Student: The target is a redoxin domain-containing protein from Alphaproteobacteria.

Target sequence: MVSGTPQSSYIVVDGISLPLNRTPPTPGAVVVGPQRGPRVVLTMPTFDGYDPLPAQSFSEAAEVSSQSWLCLAVSLDYPPIREAWGETAGWLAPAVDFADFKEQFGVFAPRLGLLVPALFVIDTSDRLLYCEVVNALDAKVDFNAAREVLLG

Starting minibinder sequence: SVEEDIRELLEQLARLVKTLRRLAMKQLEVRRAKGDASPEVLEYIIRSLAQIIANLTKMYAEDIAEAIAEGGKGTREERRARRLERWARRAR

Folding the sequences together gives this model.
Amino acid sequence: MVSGTPQSSYIVVDGISLPLNRTPPTPGAVVVGPQRGPRVVLTMPTFDGYDPLPAQSFSEAAEVSSQSWLCLAVSLDYPPIREAWGETAGWLAPAVDFADFKEQFGVFAPRLGLLVPALFVIDTSDRLLYCEVVNALDAKVDFNAAREVLLG
Amino acid sequence: SVEEDIRELLEQLARLVKTLRRLAMKQLEVRRAKGDASPEVLEYIIRSLAQIIANLTKMYAEDIAEAIAEGGKGTREERRARRLERWARRAR
Repeated sequence: MVSGTPQSSYIVVDGISLPLNRTPPTPGAVVVGPQRGPRVVLTMPTFDGYDPLPAQSFSEAAEVSSQSWLCLAVSLDYPPIREAWGETAGWLAPAVDFADFKEQFGVFAPRLGLLVPALFVIDTSDRLLYCEVVNALDAKVDFNAAREVLLG
Repeated sequence: SVEEDIRELLEQLARLVKTLRRLAMKQLEVRRAKGDASPEVLEYIIRSLAQIIANLTKMYAEDIAEAIAEGGKGTREERRARRLERWARRAR
């Protein structure tokens, strides 16, 4: 079963459309990285000042699910910023191979040098089950829809 | 015209810089409120912002040079469409 949100290959900042490095993948696609196994990947331009409570509720649900879902936080932040947020939210904040990551996930805006807010759910076979890419820097992903996929 | 295109590009640059500065200021405000102002972290935030702005300025300078070279040919909408297509191609 695959589901997802319509994809955008641009981010809009103050009325200016800036391209992403590629069109993000849609559910059903094969997406490799940043780690193996069933995983949820959250991208943000920065985690500093991002409310950890919705993500914490999500990671707690993932922990008690029937699979060993990894919750992974990815940004181009200075690593201690991302790591501190991850500690609070219960998400891992691994170093990623950025070249590989941007080619697989398509959530990098080259003109800004930032990742856009996005949420991916990927199964053990590297199949994308859920994708939400938010086309505004200050908008938030919706963990509720992803939680349904995680629990289903 | 060329002059219209240059003005538009400079206005976009200014708006993007303002947005990026606001993002960085939010980070600094959060840390000040928490009393967590490690000099190393603050330096990285500022240096990262400076690097992003420098790269953005370089890209817009290239866009301005291209607008000058094109000489204002076509309608304003046609010129914007060509620029957006170039941006998308280069983003890959």

Tutor: All structures and binding outcomes here are computed predictions, unconfirmed by measurement.

Student: The first mutant changes L to I at position 84, in the binder's third helix, where leucine grazes target Y10 and S17. Is binding increased, decreased or unchanged?

Tutor: Essentially unchanged, by prediction. Isoleucine rests against Y10, but this similar side chain seems to add little. The starting design remains our reference, the best so far.

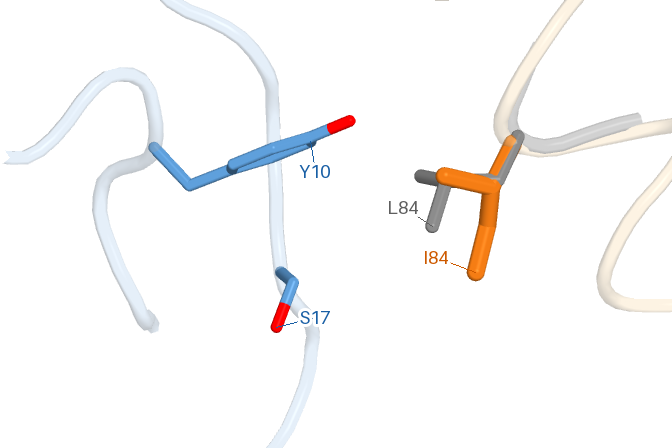
L to I at position 84, with the old side chain gray, the new one orange, and target Y10 and S17 blue. In every panel, a dashed line is a polar contact in that particular model; the text goes by what most predictions agree on, which may be fewer bonds.

Student: Binder Y60, in the second helix, lightly brushes target I16, L18 and R111. Does Y to D at position 60 disrupt association?

Tutor: Yes, severely, in the prediction, and the mutant cannot be placed reliably on the target. Those light contacts don't explain so large a loss. The reference keeps tyrosine.

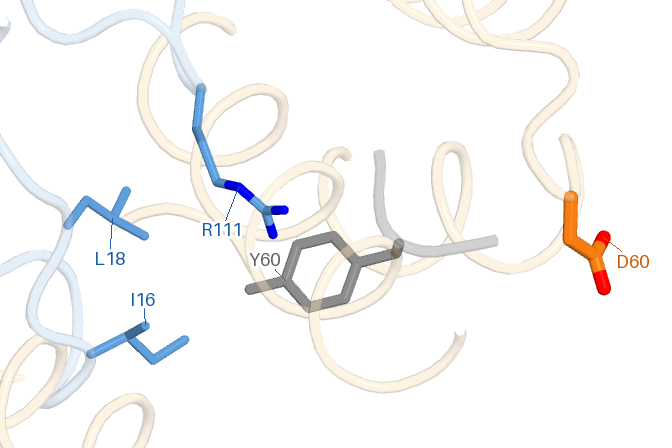
Y to D at position 60, overlaid on the reference pose, with target I16, L18 and R111.

Student: Binder D63 forms a salt bridge with target R111. Is binding better with D to E at position 63?

Tutor: No, it is predicted to be worse. Glutamate finds no lasting partner, and binder L23 and Q27 lose target T46. The charge is the same, so the extra length probably spoils the fit.

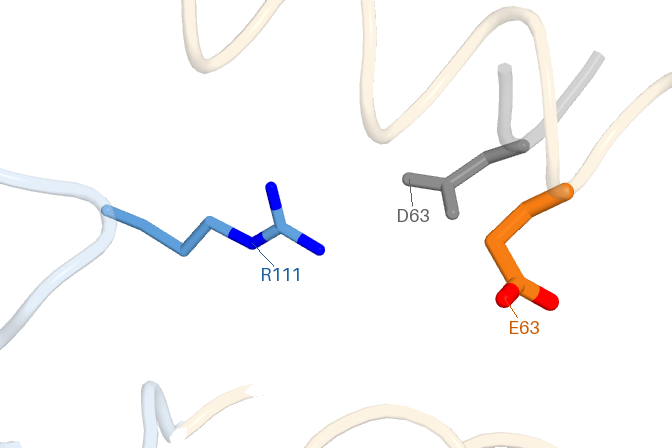
D to E at position 63, with target R111.

Student: Binder Q12, in the first helix, touches target I16, and binder M59 lies against target R111. How do Q to L at position 12 and M to D at position 59 affect binding?

Tutor: Predicted binding falls sharply. Yet L12 still touches I16, and D59 adds a salt bridge and a backbone hydrogen bond with R111. The contacts don't account for the loss, and neither change can be blamed alone.

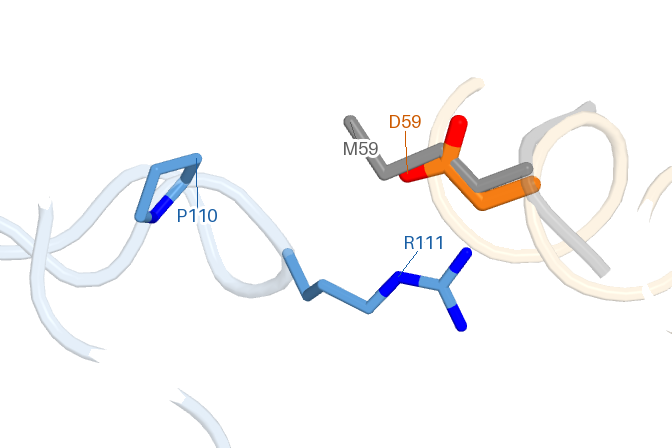
M to D at position 59, with target P110 and R111.

Student: Binder Q12 and R15 both touch target I16, and R15 forms a salt bridge with target D14. Do Q to N at position 12 and R to H at position 15 disrupt association?

Tutor: Yes, modelled association weakens. N12 keeps I16, while H15 hydrogen-bonds to D14 but loses I16 and the salt bridge. Arginine's reach and charge may be missed, though the two changes aren't separated.

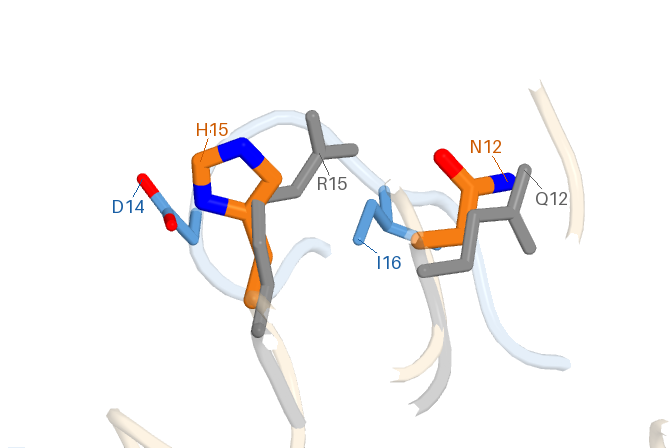
R to H at position 15 and Q to N at position 12, with target D14 and I16.

Student: Binder A91, in the third helix, sits against target P19 and P110. Does A to L at position 91 improve binding?

Tutor: No, it is expected to be far worse. Leucine holds neither proline, and the first helix loses packing against target L112 and T46. A larger side chain probably doesn't fit here and shifts the binder.

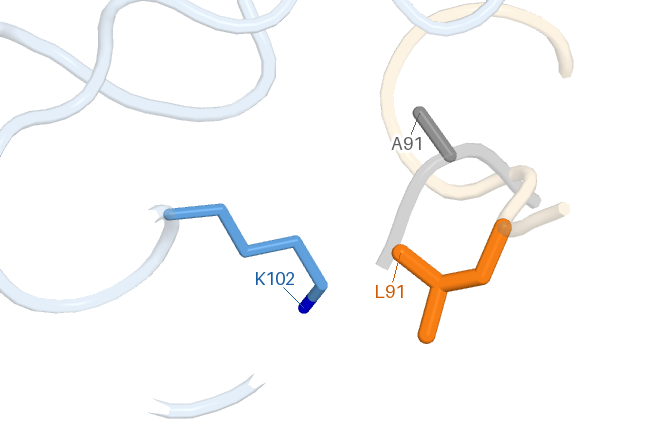
A to L at position 91, with the old binder overlaid on the new pose and target K102 shown.

Student: Binder V41 and Y44, in the second helix, both touch target Y78. What do V to A at position 41 and Y to W at position 44 do to binding?

Tutor: They increase predicted binding, and this mutant becomes the reference. Both positions keep Y78, W44 also reaches target L76 and D77, and binder Q27 gains a hydrogen bond to target D48. The broader ring may cover this loop better while alanine leaves room, but the credit belongs to the pair.

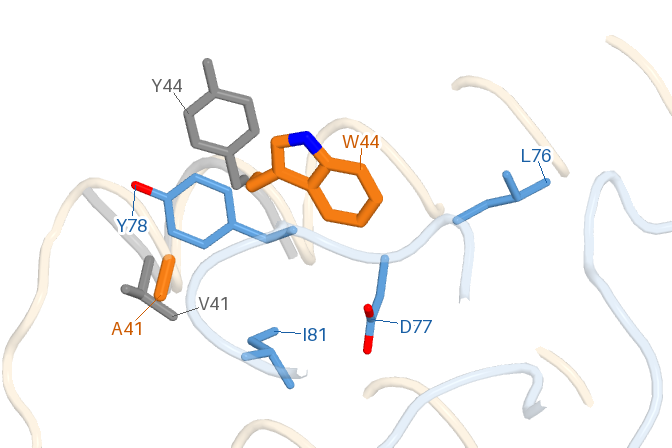
Y to W at position 44 and V to A at position 41, with target L76, D77, Y78 and I81.

Student: Binder N55 has no stable contact with the target. Does N to E at position 55 disrupt association?

Tutor: Yes, it is predicted to. Glutamate finds no partner either. Binder W44 gains target P79, but binder Q27 loses contacts with target T46 and D48, so the harm may be indirect.

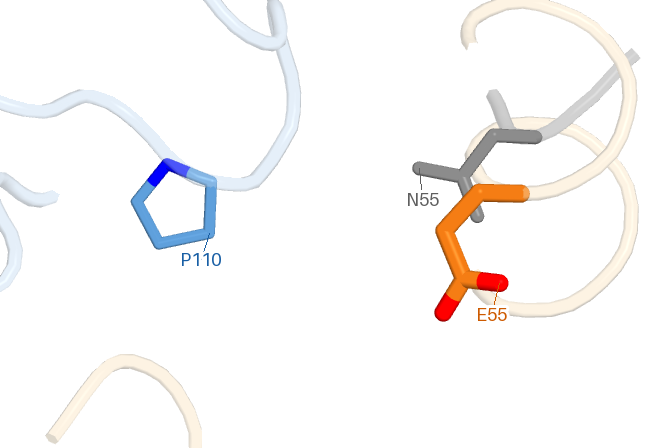
N to E at position 55, with target P110.

Student: Binder A41 rests on target Y78. Is binding better with A to S at position 41?

Tutor: No, computed binding is worse. Serine still touches Y78, but binder Q27 loses its hydrogen bond to target D48. A polar hydroxyl may suit this aromatic neighbour less well.

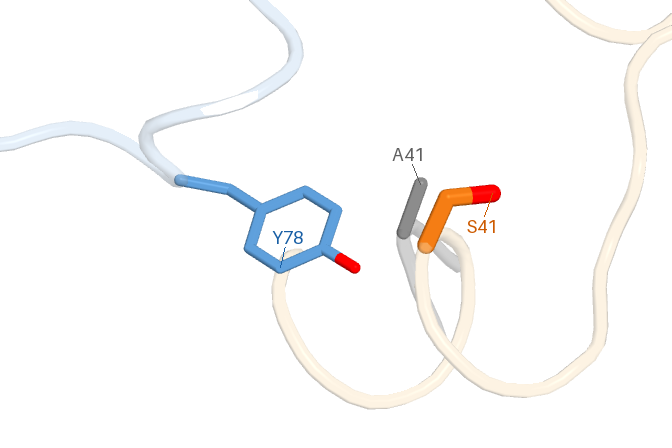
A to S at position 41, with target Y78.

Student: Binder Q12 touches target I16, and binder K34 only skims target D48. Which way does binding move with Q to M at position 12 and K to H at position 34?

Tutor: Down, in the prediction. M12 keeps I16, and H34 has no lasting contact. The binder gains target P79, P110 and G113, but its L20 and I52 lose target L112. Which change is responsible is unclear.

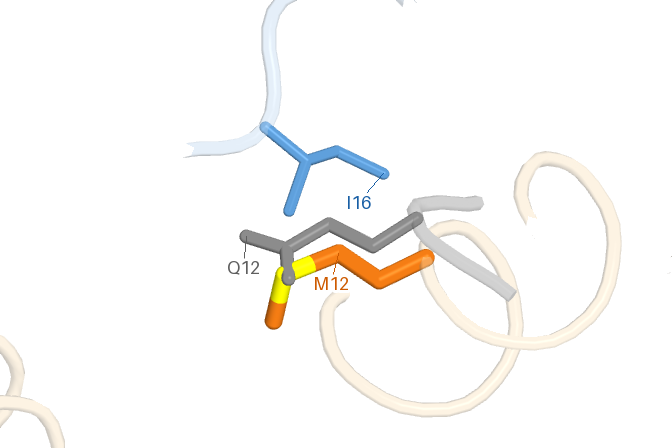
Q to M at position 12, with target I16.

Student: Binder R31 forms a salt bridge with target D48 and touches I81, while binder Y60 brushes target I16, L18 and R111. Do R to S at position 31 and Y to W at position 60 disrupt association?

Tutor: Yes, predicted association suffers. W60 leans on R111, S31 merely grazes target Y78, and binder Q27 loses target T46. The lost salt bridge may outweigh contacts gained elsewhere, though tryptophan could also contribute.

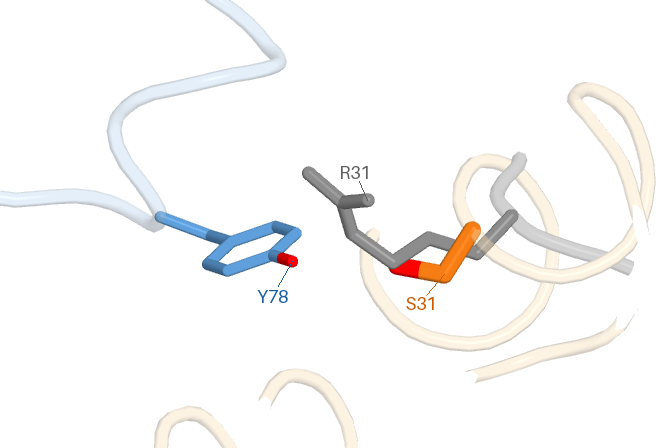
R to S at position 31, with the old binder overlaid on the new pose and target Y78 shown.

Student: Binder I52, in the second helix, lies against target L112 and L114. Does I to R at position 52 give better binding?

Tutor: Yes, predicted binding is better, making this the reference. Arginine keeps L114 and hydrogen-bonds to the backbone of target G113, although packing against L112 is lost. Its long stem probably preserves some nonpolar contact while its tip reaches a backbone carbonyl.

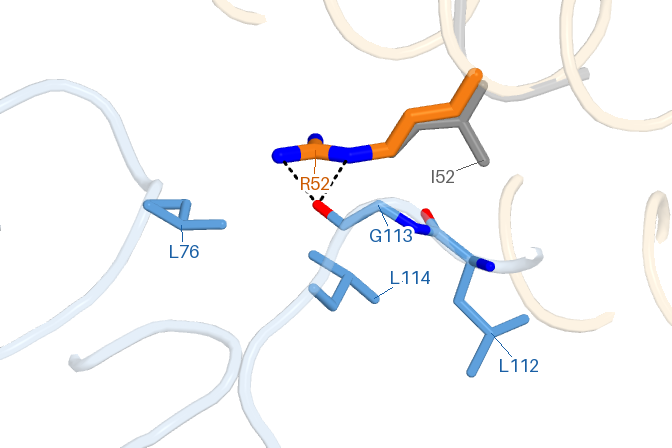
I to R at position 52, with target L76, L112, G113 and L114.

Student: Binder L42 makes no persistent target contact. Does L to V at position 42 raise binding, lower it or leave it unchanged?

Tutor: Computed binding is about the same, so leucine stays. Valine doesn't engage the target either, which probably explains it.

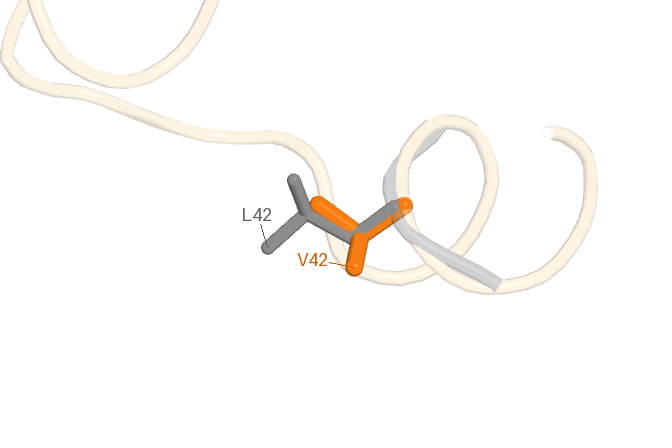
L to V at position 42, with no target residue near enough to draw.

Student: Binder L23, in the first helix, touches target T46 and L114. Does L to F at position 23 disrupt association?

Tutor: No, modelled association is largely unaffected. Phenylalanine keeps T46 and trades L114 for target P45 and L137, while binder R22 gains a salt bridge with target D138. The added contacts bring no clear benefit, and the reference stands.

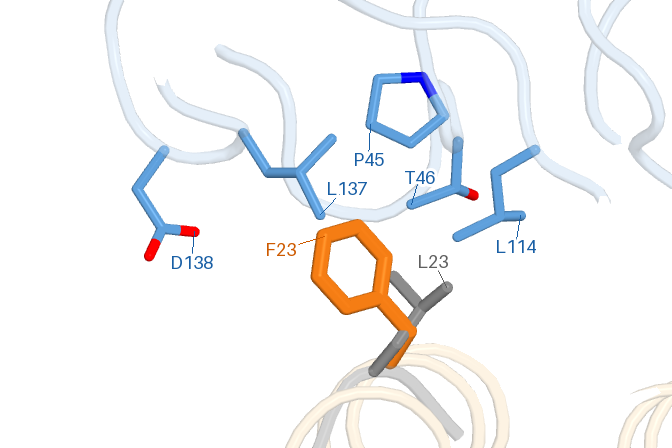
L to F at position 23, with target P45, T46, L114, L137 and D138.

Student: In this reference, binder Y60 still brushes target I16, L18 and R111. Is binding better with Y to D at position 60 now?

Tutor: No, it is predicted to be about the same, so tyrosine stays. Aspartate only grazes R111. The same change is very damaging in the starting design, so perhaps the changes at 41, 44 and 52 anchor the binder enough to tolerate it.

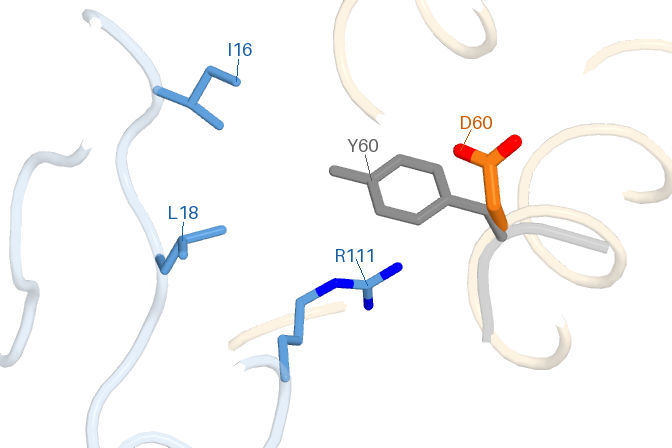
Y to D at position 60, with target I16, L18 and R111.

Student: Binder V30 touches target D48, and binder W44 covers target D77 and Y78. How would you classify V to T at position 30 with W to F at position 44?

Tutor: Predicted binding is roughly unchanged, and neither is kept. Both new residues retain those contacts, suggesting that a smaller aromatic ring can serve at 44 in this setting.

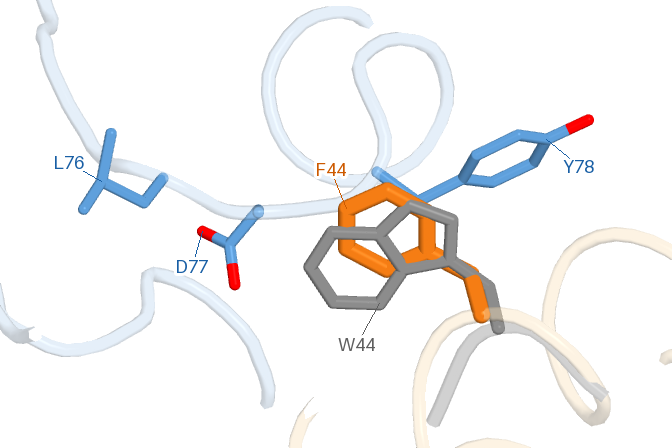
W to F at position 44, with target L76, D77 and Y78.

Student: Binder Q12 touches target I16, and binder L16 meets target V13, I16 and L18. Do Q to N at position 12 and L to I at position 16 disrupt association?

Tutor: No, expected association hardly moves, and the reference stays. Asparagine keeps its contact, isoleucine loses only V13, and binder R15 gains a salt bridge with target D14. Tolerance of N12 here hints that histidine at 15 drives the earlier loss, though the backgrounds differ.

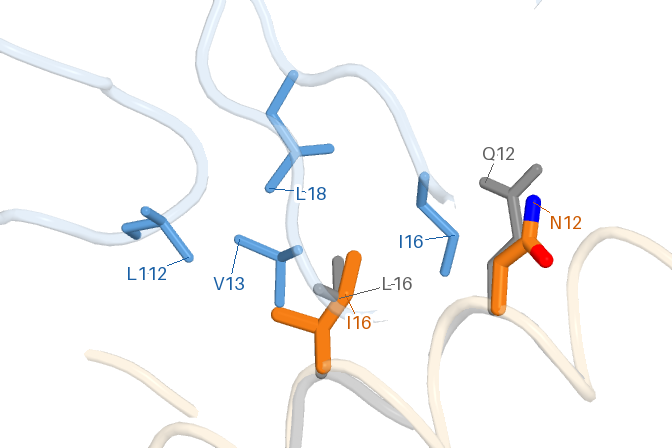
L to I at position 16 and Q to N at position 12, with target V13, I16, L18 and L112.

Student: Binder L56 lies against target R111, and binder A88 skims target Y10 and P19. Do L to I at position 56 and A to D at position 88 improve binding?

Tutor: No, it is computed to be about the same. I56 keeps R111, and D88 hydrogen-bonds to target S8, perhaps merely replacing a bond to water. Neither is carried forward.

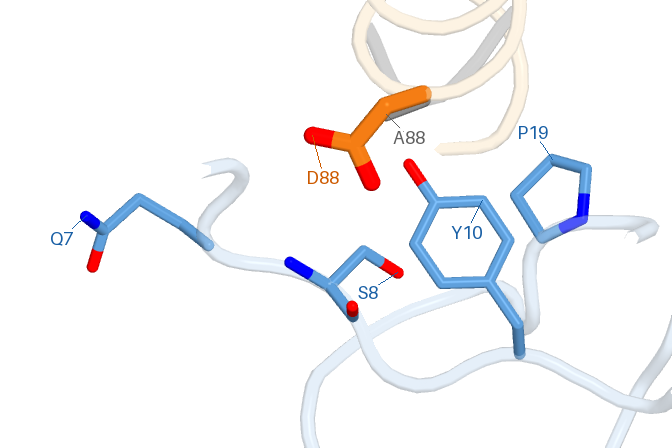
A to D at position 88, with target Q7, S8, Y10 and P19.

Student: Which design is best overall?

Tutor: The one with V to A at position 41, Y to W at position 44 and I to R at position 52. It is predicted to bind far better than the start, with a confidently modelled interface.

Final sequence: SVEEDIRELLEQLARLVKTLRRLAMKQLEVRRAKGDASPEALEWIIRSLAQRIANLTKMYAEDIAEAIAEGGKGTREERRARRLERWARRAR

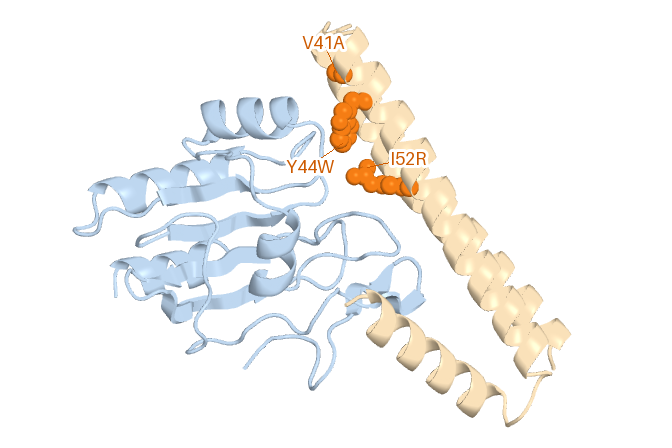
The final complex, with the target pale blue, the binder pale orange and the changed side chains as orange spheres.

Student: What does this target want from a binder?

Tutor: In the first helix, the predictions favor a nonpolar residue at 16 against target I16 and L18, and arginines at 15 and 31 beside target D14 and D48. Binder Q27 hydrogen-bonds to target T46 and D77, and several poorer mutants disturb its contacts.

In the second helix, they favor alanine at 41 paired with an aromatic ring at 44 against target Y78, and arginine at 52 reaching the backbone of target G113. Binder L56, M59 and third-helix W87 surround target R111, with binder D63 supplying the opposite charge. Small binder A91 fits against target P19 and P110.

They argue against bulk at 91, glutamate at 55 or 63, and serine at 41, and less certainly against aspartate at 59. Aspartate at 60 is tolerated only in the improved design, and an added salt bridge or hydrogen bond does not by itself mean better predicted binding.